The starting design was an antibody Fv modelled against a TRASH domain-containing protein from Acidobacteriota, with loops from both chains meeting the target. All structures and outcomes here come from computation, and no affinity was measured.

Target sequence: MLHAALLTLAVLAAPAAPKAKPATNTLDPVCKMKVEPKWASVTVRGQEYKVCSKHCATSMEKNPDKYLNQDGSVKAEKK

Starting design, numbered sequentially along each chain: VH: EVQLVESGGGLVQPGGSLRLSCAASGLTISSNFMSWVRQAPGKGLEWVSVFFNDGDTHNADSVKGRFTISRDNSKNTLYLQMNSLRAEDTAVYYCARDLGPYGMDVWGQGTTVTVSS VL: DIQMTQSPSSLSASVGDRVTITCRASQSIYDRLNWYQQKPGKAPKLLIYAASKLQSGVPSRFSGSGSGTDFTLTISSLQPEDFAIYYCQESGFESDTYTFGPGTKVDIK

Heavy-chain Phe33 rested on target Cys31 and Cys56, while heavy-chain Phe52, Asp54 and Asp56 gathered around target His55. CDR-H3 covered target Met33, Glu36, Trp39 and Cys52, and the light chain reached target Glu36, Ala40, Cys52 and His55.

## Trial 1

Heavy-chain Phe33Thr performed on a par with the starting design in silico and was not kept. The short threonine did not replace the ring's contacts with target Cys31 and Cys56, and hydrogen bonds elsewhere to the backbones of target Val30 and His55 disappeared. The contacts do not explain why these losses cost so little.

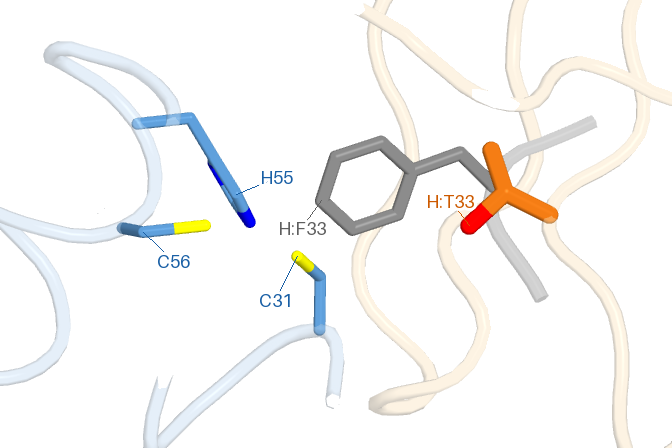
Heavy-chain Phe33Thr is shown with the old side chain gray, the new one orange, and target Cys31, His55 and Cys56 blue. These views use one predicted model apiece and draw its polar contacts as dashes; the text counts only contacts that most of the models share.

## Trial 2

Heavy-chain Phe52Lys underperformed the starting design by a wide margin. Phenylalanine had lain against target His55, whereas the lysine variant could not be placed reliably. A flexible, charged chain was probably a poor substitute for a flat ring beside the histidine.

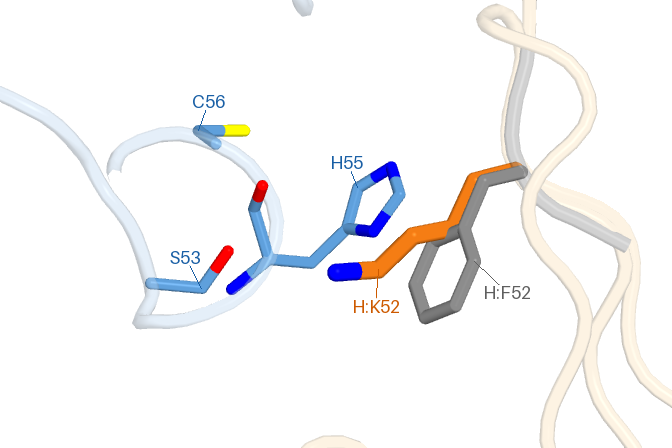
Heavy-chain Phe52Lys is overlaid on the earlier pose near target Ser53, His55 and Cys56.

## Trial 3

With heavy-chain Asp54Glu and light-chain Arg32Ser, the design greatly underperformed the start. The aspartate had hydrogen-bonded to target His55, Ser59 and Tyr67, and the arginine to the backbone of target Cys52. No dependable pose emerged. Either lengthening the acid or shortening the arginine could have broken these distance-sensitive bonds.

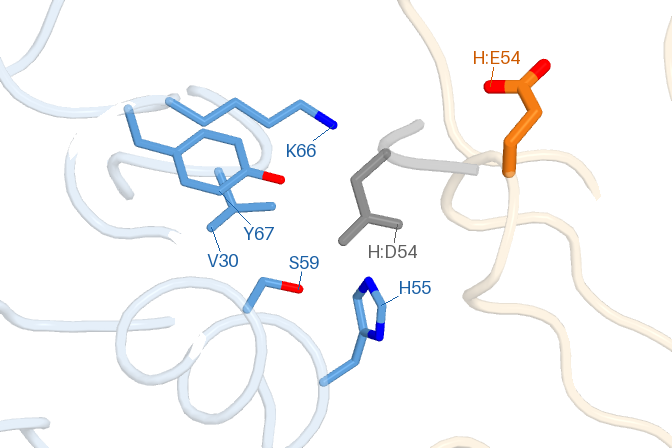
Heavy-chain Asp54Glu is overlaid on the earlier pose beside target His55, Ser59 and Tyr67.

## Trial 4

Heavy-chain Phe33Tyr/Asp98Tyr underperformed the starting design in silico. Phenylalanine had contacted target Cys31 and Cys56, while aspartate had only grazed target Met33. The variant's placement was uncertain, leaving open whether the added hydroxyl or the bulkier CDR-H3 residue was responsible.

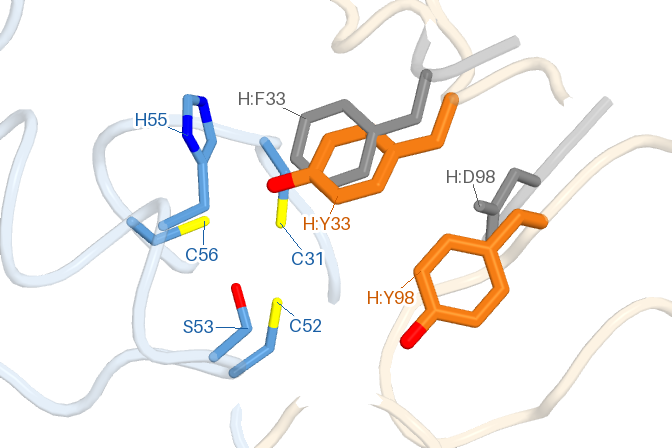
The heavy-chain Phe33Tyr/Asp98Tyr swaps appear with target Cys31, Cys52, His55 and Cys56.

## Trial 5

Heavy-chain Tyr102Gln made little difference, so the start remained the current lead. Tyrosine had lain against target Met33, Glu36 and Trp39, hydrogen-bonding to Glu36 and the Lys34 backbone. Glutamine kept only the Met33 contact, suggesting that the others were dispensable.

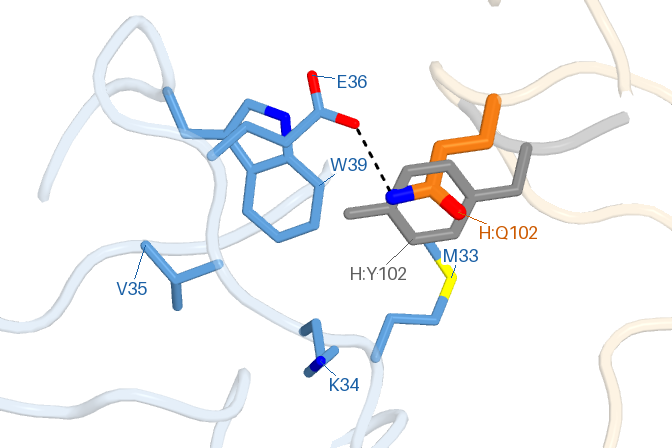
Heavy-chain Tyr102Gln is shown near target Met33, Lys34, Glu36 and Trp39.

## Trial 6

Heavy-chain Phe52Tyr/Tyr102His with light-chain Lys53Arg outperformed the start in silico and became the current lead. The new tyrosine kept a ring against target His55, and arginine preserved the salt bridge to target Glu36. Histidine retained the packing against target Met33 and the hydrogen bond to Glu36, but gave up Lys34 and Trp39. Heavy-chain Leu99 also left target Met33. These contacts offer no clear reason for the gain, and no single swap can be credited.

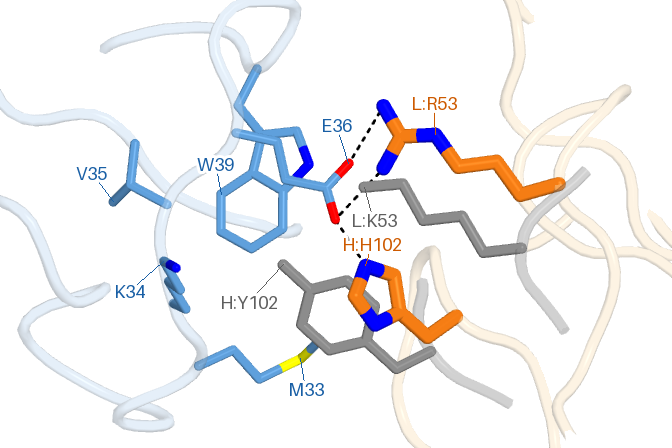
Heavy-chain Tyr102His and light-chain Lys53Arg appear beside target Met33, Glu36 and Trp39.

## Trial 7

Pairing heavy-chain Tyr52Gln with light-chain Arg53Lys gave a design that sharply underperformed the current lead. The old residues had engaged target His55 and Glu36, respectively, and the variant had no trustworthy pose. Since lysine had served in the starting design, losing the ring was the likelier cause, echoing trial 2.

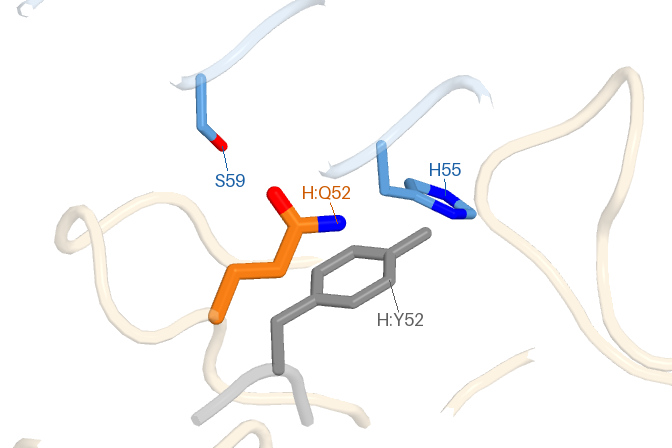
Heavy-chain Tyr52Gln is shown with target His55 and Ser59.

## Trial 8

Heavy-chain Phe33Trp with light-chain Glu94Trp outperformed the current lead, and both were carried forward. The larger heavy-chain ring kept target Cys31 and Cys56 and also reached Cys52 and His55, although heavy-chain Pro101 lost target Trp39. The light-chain tryptophan merely brushed target Lys54, where glutamate had made no lasting contact. Broader coverage of the cysteines plausibly helped, but neither swap was tested alone.

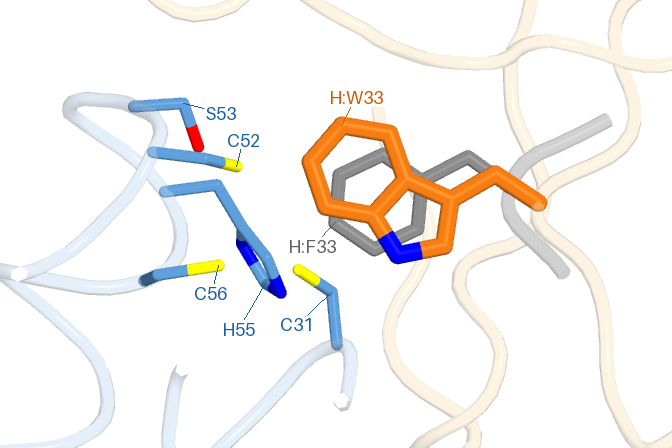
Heavy-chain Phe33Trp appears among target Cys31, Cys52, His55 and Cys56.

## Trial 9

Heavy-chain Tyr52Trp/Pro101Ile plus light-chain Phe93Arg underperformed heavily in silico. Tryptophan still met target His55, and isoleucine added target Trp39 to proline's contacts with Met33 and Cys52. Arginine lost phenylalanine's faint touch on target Lys54. Elsewhere, heavy-chain Asp54 gained a hydrogen bond to target Ser59, but heavy-chain Trp33 lost target Cys52 and heavy-chain Asn53 lost target Val30. The bulkier residues may have displaced their neighbours.

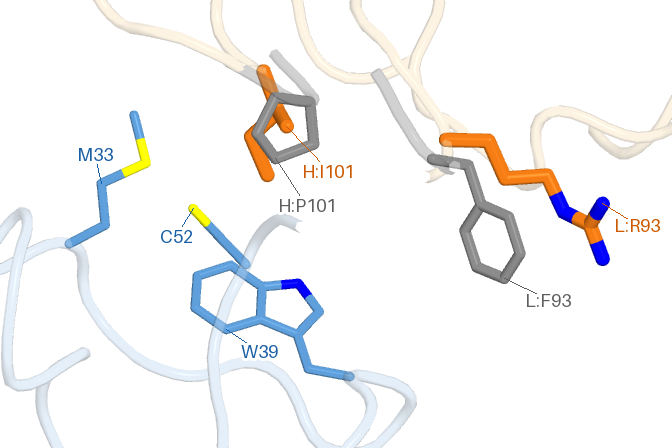
Heavy-chain Pro101Ile and light-chain Phe93Arg are shown with target Met33, Trp39 and Cys52.

## Trial 10

The combination of heavy-chain Asp54Val/Pro101Gly and light-chain Asp96Trp greatly underperformed the current lead. The heavy-chain aspartate had hydrogen-bonded to target His55, Lys66 and Tyr67, proline had rested on target Met33 and Cys52, and the light-chain aspartate had bonded to the target His55 backbone. No reliable pose remained. Lost polar side chains or a floppier CDR-H3 could each have contributed.

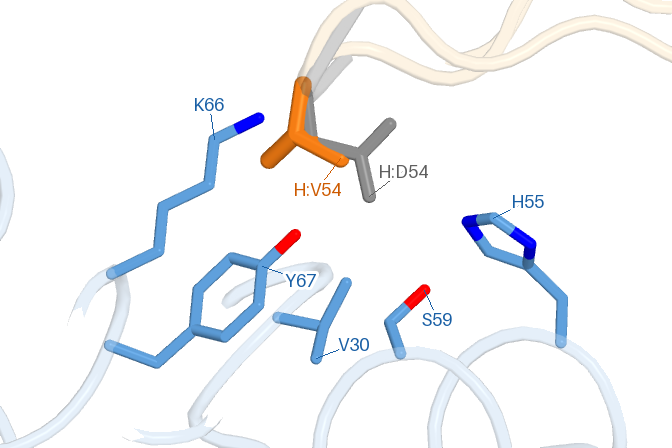
Heavy-chain Asp54Val is overlaid on the earlier pose near target Val30, His55, Lys66 and Tyr67.

## Trial 11

Light-chain Arg53Glu came out about level with the current lead and was not adopted. Reversing the charge removed the salt bridge to target Glu36, while heavy-chain Asp54 gained a hydrogen bond to target Ser59 and light-chain Phe93 reached target Cys52. Either the bridge mattered little or those gains offset it.

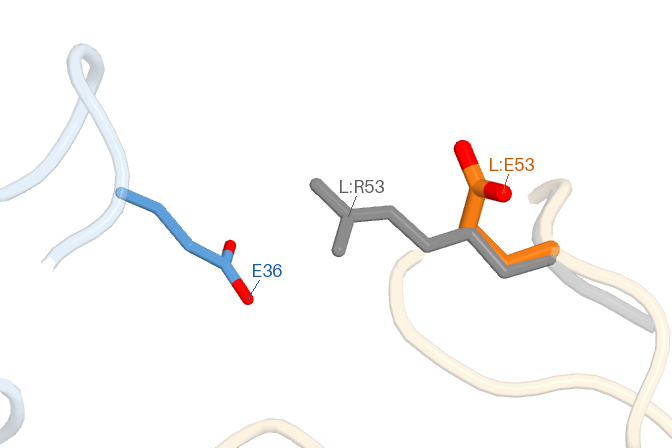
Light-chain Arg53Glu is shown with target Glu36.

## Trial 12

Light-chain Tyr30Asp outperformed the current lead in silico and was kept. Neither residue contacted the target consistently, but light-chain Phe93 now packed against target Cys52, and light-chain Asp96 formed a salt bridge with target Lys54. The benefit was presumably indirect, perhaps through loop positioning or added negative charge facing a lysine-bearing surface.

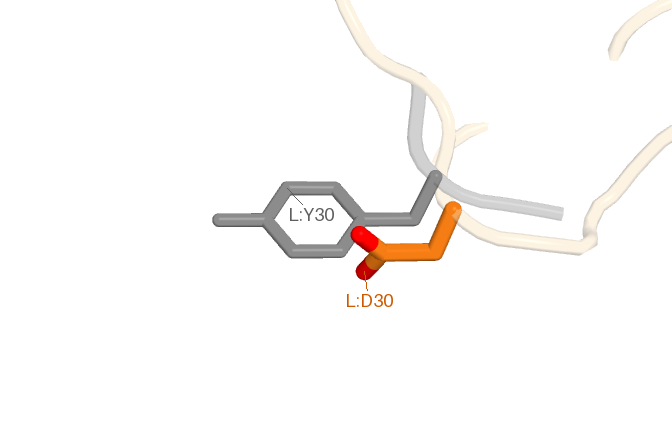
Light-chain Tyr30Asp appears with no target residue near enough to draw.

## Trial 13

Heavy-chain Tyr52Phe with light-chain Phe93Tyr/Trp94Glu underperformed the current lead. The heavy-chain ring stayed on target His55. Light-chain Phe93 had lain along target Ala40 and Val51 through Lys54, with a backbone hydrogen bond to Lys54, and tyrosine held none of this. Glutamate gained a salt bridge to target Lys54 as light-chain Asp96 lost its own. The tyrosine hydroxyl may have fitted poorly, though it was not tested alone.

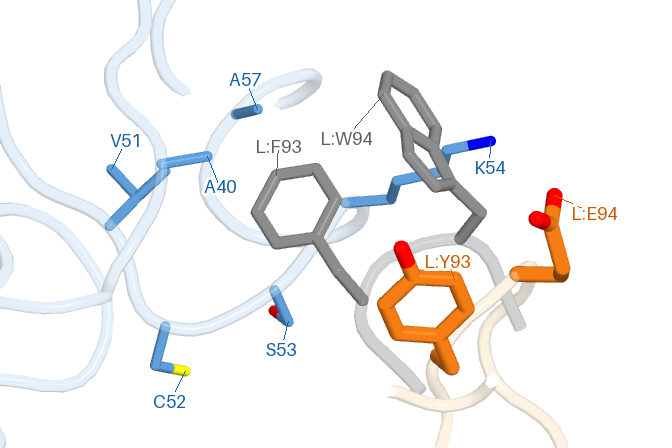
Light-chain Phe93Tyr/Trp94Glu is shown beside target Ala40, Val51, Cys52 and Lys54.

## Trial 14

Light-chain Arg32Ile/Arg53His underperformed by a large margin. Isoleucine lost the hydrogen bond to the target Cys52 backbone and only skimmed Trp39, while histidine lost the bridge to target Glu36. Heavy-chain Pro101 and His102 also slipped off target Met33. Given the tolerance seen in trial 11, losing light-chain Arg32 probably mattered more.

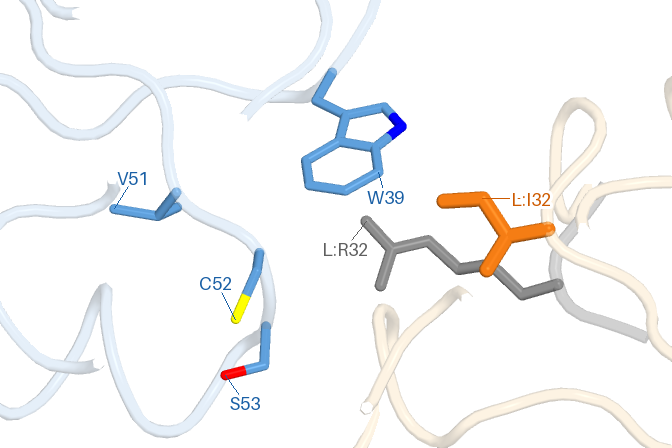
Light-chain Arg32Ile appears near target Trp39, Val51, Cys52 and Ser53.

## Trial 15

On its own, heavy-chain Asn53Glu underperformed in silico. Asparagine had hydrogen-bonded to the target Val30 backbone, whereas glutamate made only glancing contact with target Val30, His55 and Tyr67. Neighbouring heavy-chain Asp54 also lost its packing against target Val30. An amide can donate a hydrogen bond to a backbone carbonyl and a carboxylate cannot, which may explain the decline.

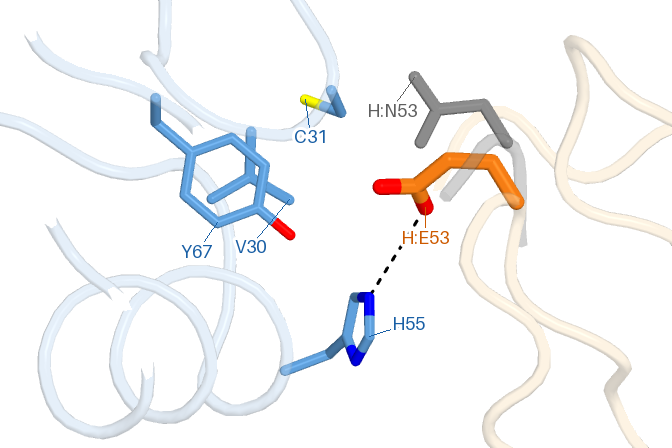
Heavy-chain Asn53Glu is shown with target Val30, Cys31, His55 and Tyr67.

## Trial 16

The light-chain Tyr98Arg variant underperformed the current lead. Neither side chain held a stable target contact, yet light-chain Phe93 lost its packing against target Ala40, Val51 and Lys54. The tyrosine may have supported the shape of CDR-L3.

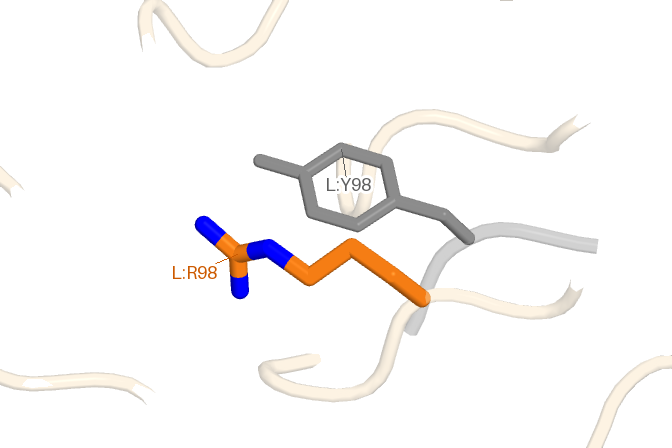
Light-chain Tyr98Arg appears with no target residue close enough to show.

## What the predictions favor

The best design came from trial 12 and far outperformed the start in silico, with moderate confidence in its predicted interface. It carried heavy-chain Phe33Trp/Phe52Tyr/Tyr102His and light-chain Tyr30Asp/Lys53Arg/Glu94Trp.

Final design: VH: EVQLVESGGGLVQPGGSLRLSCAASGLTISSNWMSWVRQAPGKGLEWVSVFYNDGDTHNADSVKGRFTISRDNSKNTLYLQMNSLRAEDTAVYYCARDLGPHGMDVWGQGTTVTVSS VL: DIQMTQSPSSLSASVGDRVTITCRASQSIDDRLNWYQQKPGKAPKLLIYAASRLQSGVPSRFSGSGSGTDFTLTISSLQPEDFAIYYCQESGFWSDTYTFGPGTKVDIK

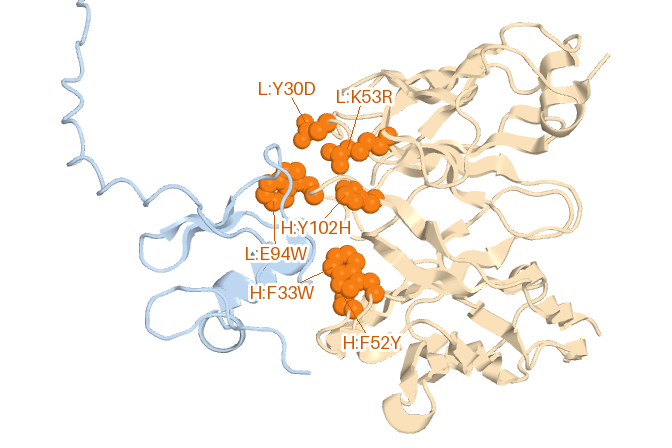
The final complex shows the target in pale blue and the binder in pale orange, with side chains changed from the start as orange spheres.

On the heavy chain, the predictions favor tyrosine or phenylalanine at 52 against target His55, with short polar Asn53 and Asp54 bonding to the target's Val30 backbone and His55. Tryptophan at 33 over the target cysteines and proline at 101 near target Met33 also appear suitable, though that evidence came from combined swaps. On the light chain, they favor Arg32 reaching the target Cys52 backbone, Phe93 lying along target Val51 to Lys54, and Asp96 pairing with target Lys54. Light-chain Asp30 and Tyr98 seem to help indirectly.

Heavy-chain 102 and light-chain 53 appear more forgiving. The predictions disfavor replacing the heavy-chain 52 ring with a flexible polar chain, putting glutamate at heavy-chain 53 or arginine at light-chain 98, and, less certainly, disturbing heavy-chain Asp54 or light-chain Arg32 and Phe93.